User: A tryptophan in a loop marks the site on this target, a YdhG-like domain-containing protein. How does the starting nanobody meet it?

Target: MAPFETVEAYLSALSGPSRDAVERLRATILAELPGAEERISYGIPAFFVDGRVAMYVAGWKGHVSVYPIPEGDEAYAAETAPYVAGRGTLKFPLSAPLPLELVARTARLHLNRVRGTGQPAG

Starting nanobody: QVQLVESGGGLVRTGGSLRLSCAASGSILLGSEVKWYRQAPGLQREWIATIHILGFADYASSVEGRFTGSRENEETVYLYLNNLEPEDTAVYYCEVEISAYGETYWGQGTQVTVSS

Predicted complex (target, then binder):
């Protein structure tokens, strides 16, 4: 089984509900990451800003996931807590509404990290 | 057809170490989540570790601090078993779930036996 070469090929392989969910995550993330380049990395869609990876998404049979969990304030940590699935994964079941505003905040936190105050490009 | 093969089991004394491997053909582990389970005779299969797509790992409390999972490459994941106890005696299985396709695969298992 060969890896997907493009994000479009990856999306085409998803089931309808999972595909719809990943498309919504993708649209939300792209709105927060101006100029992002989309690639396949680790076999899943990745969003690059200024040549550095900001975040990843994956579609599964019954959920979608976002990687990694960025550092945030106490309010962000509390709001993400129900979705944490291990140290680096936010997991959103397809059986519930997607928390797209939380996904948008996650993308903004990753943008700040990648472009962050005083940190050199890596 | 995708095939998963666990290996590295064997007989070891209490306190000993083993390295289990979960090997797959065709780069199947890329974009996958790998879980390890074990099943002792007469007991239910027990989840013991998850190695996530990006390489982060999480462990059941019964093995945390003693077992370590890692990805070797696109075809192999390892589970290092340290400070083994007789209660760790079981058949160990890997499970691979591939994102996008939604398919799940299991290996046939590898026996670990810990003697006192």
């Amino acid at each position: 089984m060969a890896p997907f070469e493009t994000v479009e090929a990856y999306l085409s392989a998803l089931s309808g509900p999972s595909r719809d969910a990943v498309e919504r995550l993708r649209a939300t993330i792209l709105a927060e990451l101006p100029g992002a380049e989309e690639r396949i990395s680790y076999g899943i869609p990745a969003f690059f800003v200024d040549g550095r990876v900001a975040m990843y998404v994956a579609g599964w049979k019954g959920h979608v996931s976002v990687y990694p969990i960025p550092e945030g304030d106490e309010a962000y940590a509390a709001e993400t807590a129900p979705y944490v699935a291990g140290r680096g994964t936010l997991k959103f079941p397809l059986s519930a509404p997607l928390p797209l505003e939380l996904v948008a905040r996650t993308a903004r936190l990753h943008l700040n990290r990648v472009r962050g105050t005083g940190q050199p490009a890596g | 057809q995708v095939q998963l093969v666990e290996s590295g089991g064997g007989l070891v004394r209490t306190g000993g170490s083993l390295r289990l491997s979960c090997a797959a053909s065709g780069s199947i582990l890329l974009g996958s989540e790998v879980k390890w389970y074990r099943q002792a005779p007469g007991l239910q299969r027990e989840w013991i570790a998850t190695i996530h797509i990006l390489g982060f790992a999480d462990y059941a409390s019964s093995v945390e601090g003693r077992f370590t999972g890692s990805r070797e490459n696109e075809e192999t994941v390892y589970l290092y078993l340290n400070n083994l106890e007789p209660e760790d005696t079981a058949v160990y299985y890997c499970e691979v779930e591939i994102s996008a396709y939604g398919e799940t695969y299991w290996g046939q298992g590898t026996q670990v036996t810990v003697s006192s």

Model: Every structure and binding outcome here is computed, not measured. Numbering runs sequentially along each chain, not by an antibody scheme.

That tryptophan, target W60, touches binder E33, I53, E97 and S99. In the binder's CDR1 loop, G31 forms a backbone hydrogen bond with target Y42. In CDR2, L54 lies against target Y42, Y56 and Y67. In CDR3, S99 hydrogen-bonds to target Y10, and A100 pairs backbones with target G59.

User: Call the best design so far the parent. Does the binder substitution S99->W retain, exceed or fall short of its binding?

Model: It is predicted to fall far short. Tryptophan reaches target F4 but gives up the hydrogen bond to Y10, while binder A100 and Y101 lose some packing. The ring probably crowds a space suited to a small side chain.

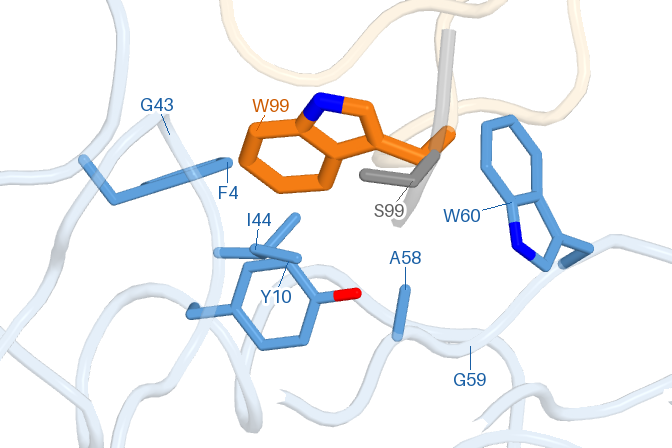
S99->W, with the old side chain gray, the new one orange, and target residues including F4, Y10 and W60 blue. These views use one predicted model apiece and draw its polar contacts as dashes; the text follows the consensus of the predictions, so the two can differ.

User: Is H52->N predicted to be the better binder?

Model: Yes, predicted better, and it becomes the parent. In CDR2, histidine only grazes target A85, G86 and T89. Asparagine hydrogen-bonds to T89 and rests against Y67, suggesting that the smaller amide fits this spot better, although binder E33 loses contact with target W60.

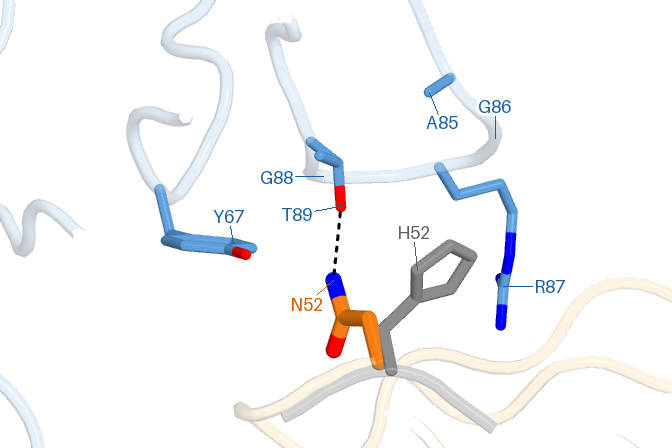
H52->N beside target Y67, A85, G86 and T89.

User: With I53->V and F56->W, does it bind more tightly or more loosely?

Model: More tightly, by prediction, and both carry forward. Valine keeps isoleucine's contacts with target I44, W60 and Y67. The broader ring at binder position 56 adds target P68 to R87 and G88. Binder E33 also regains target W60 and forms a salt bridge with target K91. Neither substitution can be credited alone.

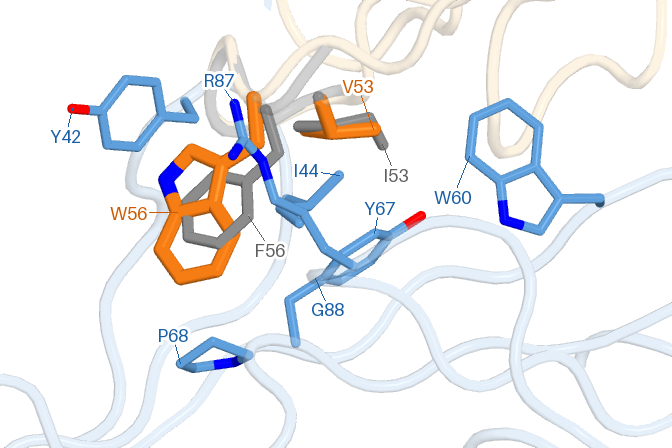
I53->V and F56->W with target I44, W60, Y67, P68 and R87.

User: In which direction do I28->T, N52->G and V53->L push binding?

Model: Downward, as predicted. In CDR1, T28 gains a backbone hydrogen bond with target M1 and touches P3, while L53 keeps valine's partners. But glycine gives up target Y67 and T89, and binder E33 loses its salt bridge. Those losses plausibly outweigh the gain.

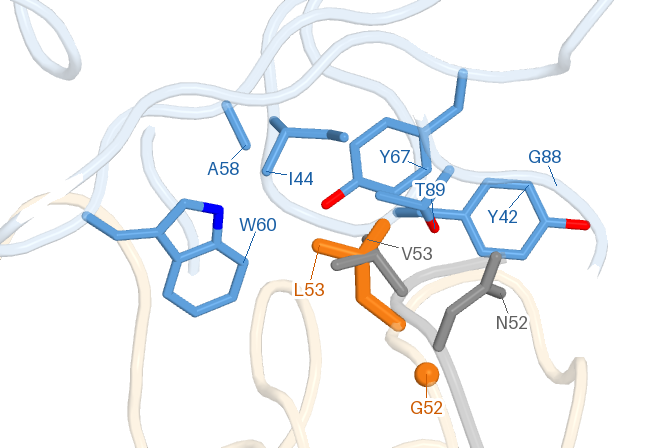
V53->L and N52->G with target I44, W60, Y67 and T89.

User: Does G31->A with Y105->E retain, exceed or fall short of the parent's binding?

Model: It is predicted to retain it, so the parent stays. Alanine keeps the backbone bond to target Y42 and adds contact with G43, while position 105 in CDR3 loses only a faint touch on target M1. Gains and losses elsewhere, mostly around binder S99 and A100, may cancel.

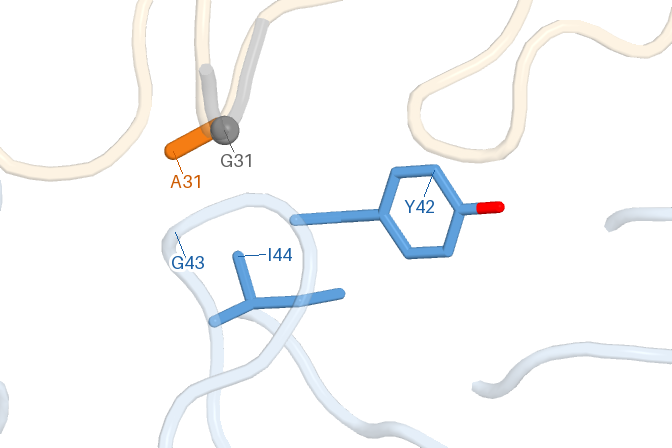
G31->A beside target Y42, G43 and I44.

User: Is the variant with V53->L, W56->G and G102->E the better binder?

Model: No, predicted far worse. E102 in CDR3 gains hydrogen bonds to target S15 and S18, and L53 keeps the same partners. Glycine, however, abandons target P68, R87 and G88. Losing the ring's broad surface is the likeliest cause, though this trial does not isolate it.

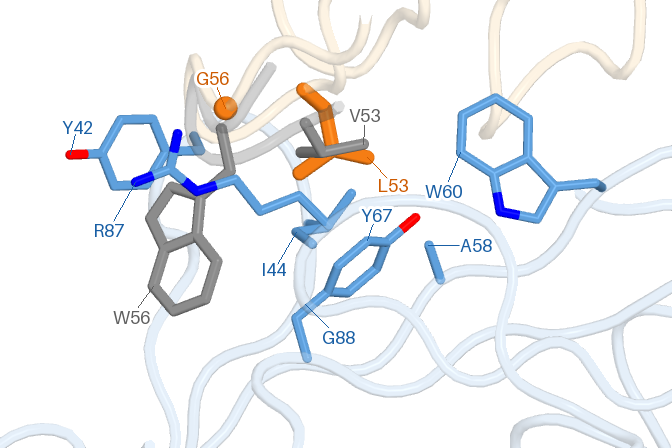
V53->L and W56->G with target I44, W60, R87 and G88.

User: Does N52->R bind more tightly or more loosely than the parent?

Model: Far more loosely, in the prediction. Arginine touches target A85 in place of Y67 and T89, and binder E33 loses its salt bridge. The side chain seems too long to reproduce asparagine's hydrogen bond.

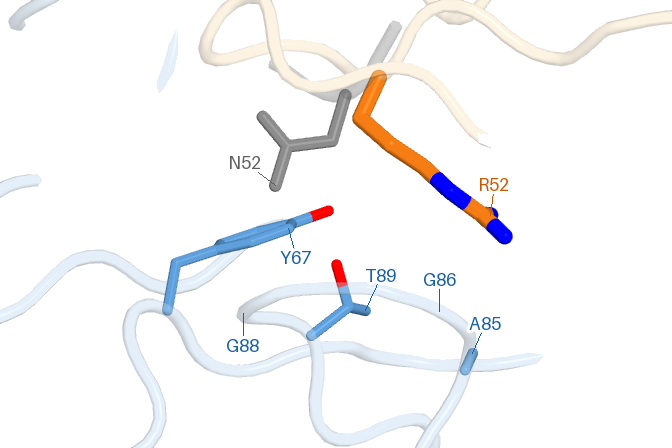
N52->R near target Y67, A85 and T89.

User: Which way do S32->T and E103->A push binding?

Model: Nowhere; predicted binding stays put, as does the parent. Serine and threonine both just brush target W60, and alanine gives up only a marginal contact with target M1.

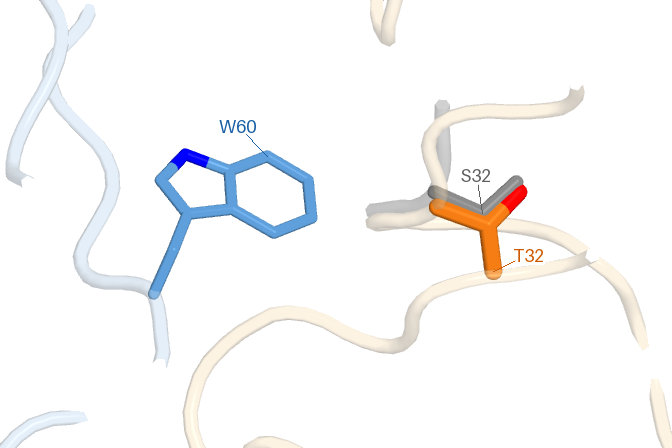
S32->T beside target W60.

User: Does S32->D retain, exceed or fall short of the parent's binding?

Model: It falls far short, as modelled. Aspartate goes beyond serine's light touch, hydrogen-bonding to target H63, S65 and Y67, but the binder shifts position. Binder L30 and G31 lose target Y42, and binder E33 loses target W60. The new bonds apparently come at the expense of a better arrangement.

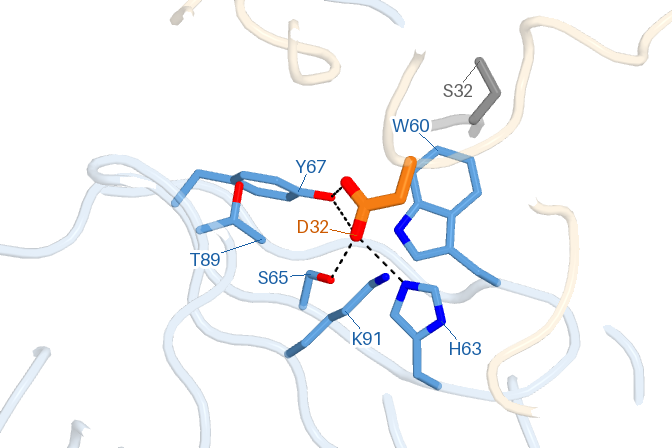
S32->D, with the old binder laid onto the new pose, near target W60, H63, S65 and Y67.

User: Is Y101->L predicted to be the better binder?

Model: No, predicted comparable, and it is not kept. This CDR3 tyrosine lies against target M1, F4 and A13, whereas leucine only skims the latter two. That packing seems to contribute little.

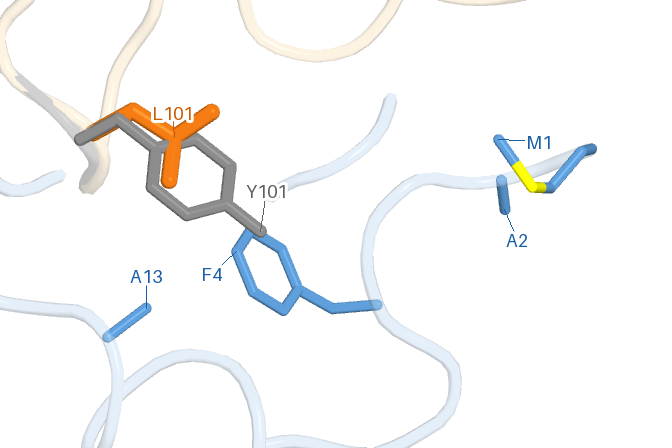
Y101->L with target M1, F4 and A13.

User: Do E97->R and S99->D make binding tighter or looser?

Model: Much looser, by prediction. Both positions still touch target W60, and D99 keeps the hydrogen bond to target Y10. Yet binder E33 loses its salt bridge, binder A57 its backbone bond to target R87, and binder A100 its contact with target Y10. Reversing one charge and adding another in a snug spot could each be responsible.

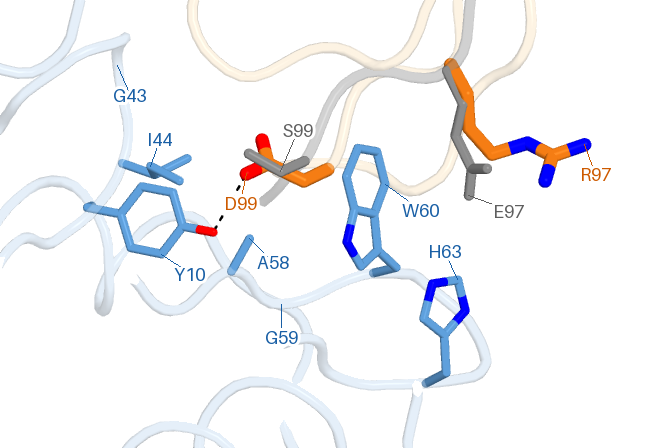
S99->D and E97->R with target Y10, G59 and W60.

User: In which direction do N52->K, Y101->L and E103->K push binding?

Model: Downward, in the prediction. K52 bonds to the backbone of target A85 and leaves Y67 and T89, and binder E33 again loses its salt bridge. L101 keeps only target F4, and K103 has no stable partner. Since Y101->L alone is neutral and arginine at 52 hurts, K52 is the main suspect.

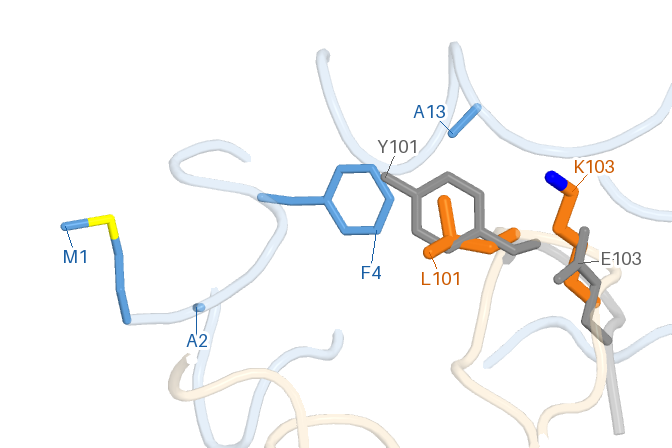
Y101->L and E103->K near target M1, F4 and A13.

User: Does G31->I with E103->D retain, exceed or fall short of the parent's binding?

Model: It is predicted to fall short. Isoleucine touches target G43 but loses the backbone bond to target Y42, which binder L30 also leaves. Position 103 has little contact to lose, so branched bulk at 31 is the likelier problem.

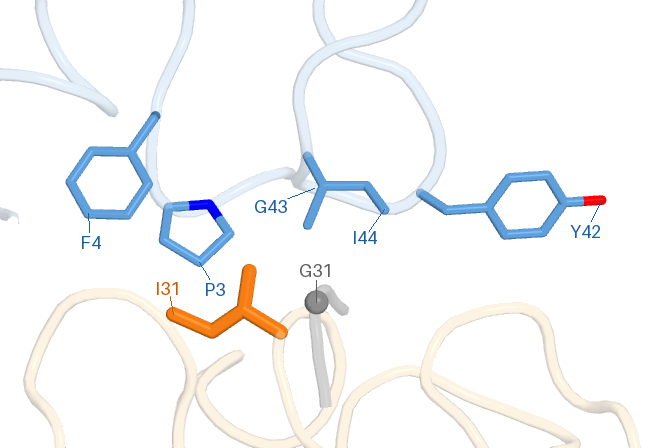
G31->I beside target P3, Y42 and G43.

User: Is the variant with S27->V, I28->T and I98->T the better binder?

Model: Yes, predicted better, and all three join the parent. Where I28 has no stable contact, T28 pairs backbones with target M1 and rests on P3. V27 only brushes target M1, and T98 target W60. Threonine at 28 may help CDR1 settle along the target's N terminus, but no trial tests it alone, and the same contacts do not rescue the earlier variant carrying G52.

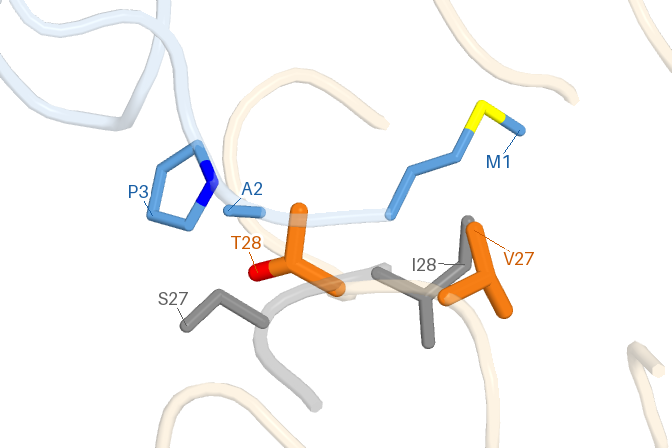
I28->T and S27->V with target M1, A2 and P3.

User: Does G31->L bind more tightly or more loosely than this new parent?

Model: Far more loosely, as modelled. Leucine meets target P3, F4 and G43, but the backbone bonds to target Y42 and M1 both disappear. Taken with alanine and isoleucine, this suggests room for a methyl group and little more.

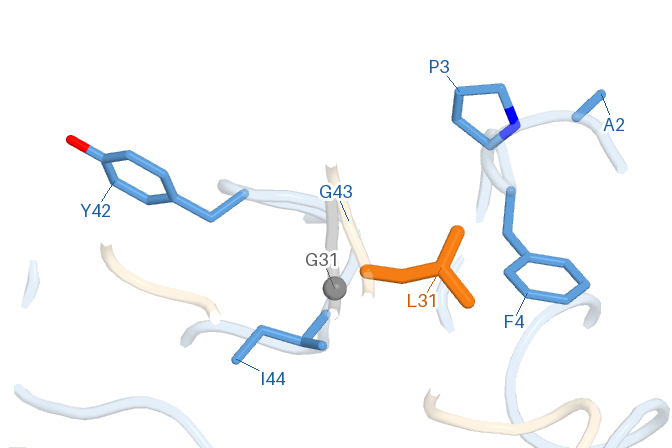
G31->L among target P3, F4, Y42 and G43.

User: Which way does Y105->F push binding?

Model: Nowhere; the prediction holds level and the parent stays. Removing the hydroxyl costs only a glancing contact with target M1, consistent with a peripheral position.

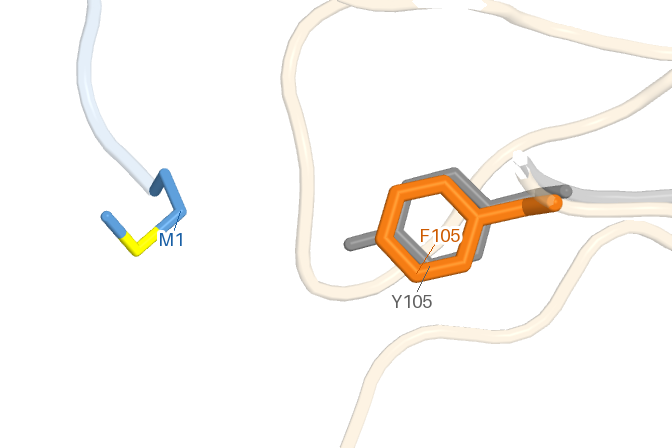
Y105->F with target M1.

User: Does L54->G with D58->N retain, exceed or fall short of the parent's binding?

Model: Its predicted binding falls short. N58 preserves aspartate's contact with target G86 and its bond to the R87 backbone. Glycine loses target Y56 and Y67 and scarcely reaches Y42, while binder N52 loses its bond to target T89. The missing hydrophobic side chain probably explains the drop.

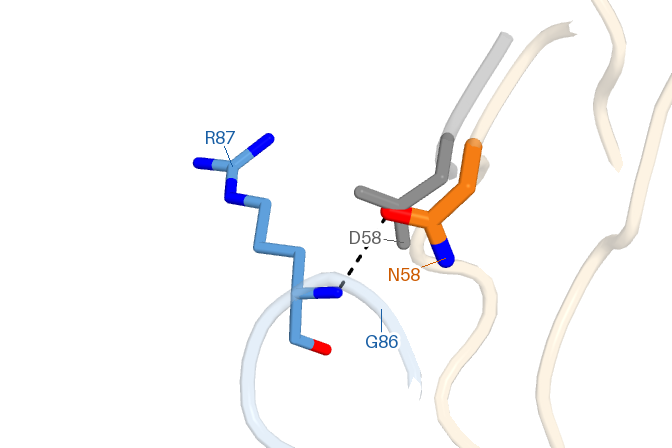
D58->N beside target G86 and R87.

User: Is S99->R with Y105->F the better binder?

Model: No, predicted far worse. Arginine still touches target Y10 and W60 but loses the Y10 hydrogen bond, and binder A100 loses its backbone pairing with target G59. Y105->F alone is neutral, which points to arginine, probably too large for this spot.

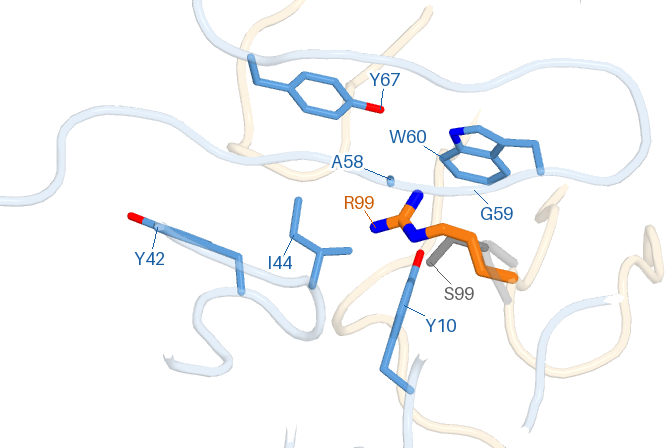
S99->R among target Y10, G59 and W60.

User: Does L54->W bind more tightly or more loosely?

Model: More loosely, by prediction. Tryptophan keeps target Y42, Y56 and Y67 and reaches P68, but binder W56 loses its own contact with that proline. The two rings may compete for space.

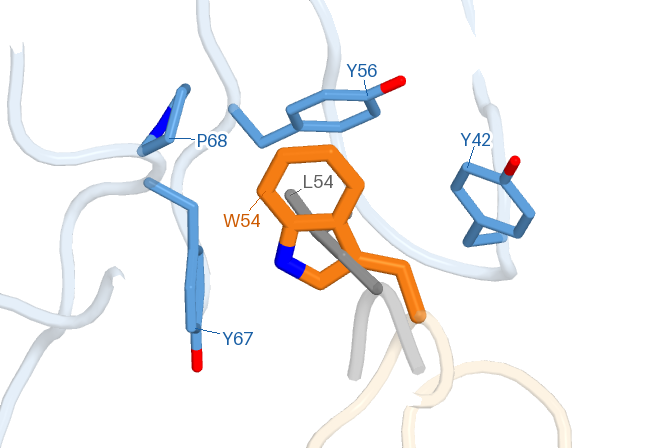
L54->W with target Y42, Y56, Y67 and P68.

User: Which design comes out best overall?

Model: The one carrying S27->V, I28->T, H52->N, I53->V, F56->W and I98->T. It is predicted to bind far better than the start, with a confidently modelled interface.

Final nanobody: QVQLVESGGGLVRTGGSLRLSCAASGVTLLGSEVKWYRQAPGLQREWIATINVLGWADYASSVEGRFTGSRENEETVYLYLNNLEPEDTAVYYCEVETSAYGETYWGQGTQVTVSS

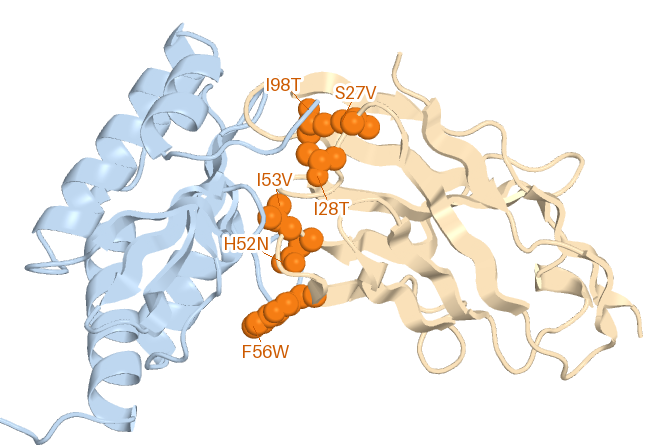
The final complex, with the target pale blue, the binder pale orange, and side chains that differ from the start as orange spheres.

User: What does this target want from a binder?

Model: The predictions favor small residues where the binder comes closest. Glycine or alanine at 31 preserves the backbone bond to target Y42. Serine at 99 bonds to target Y10, next to the pairing of binder A100 with target G59.

In CDR2, they favor a short amide at 52 for target T89, a compact hydrophobic residue at 53 against target W60, and leucine at 54 among the target's tyrosines. They also favor tryptophan at 56 over target P68, R87 and G88, and threonine at 28 beside the target's N terminus, though the choices at 28, 53 and 56 are supported only in combination. The salt bridge from binder E33 to target K91 appears worth preserving, while binder positions 101, 103 and 105 tolerate some change.

They disfavor bulk at 31 or 99, aspartate at 32, long basic side chains at 52, tryptophan at 54 and, probably, glycine at 52, 54 or 56. Added contacts tend not to improve predicted binding when they displace the existing hydrogen bonds.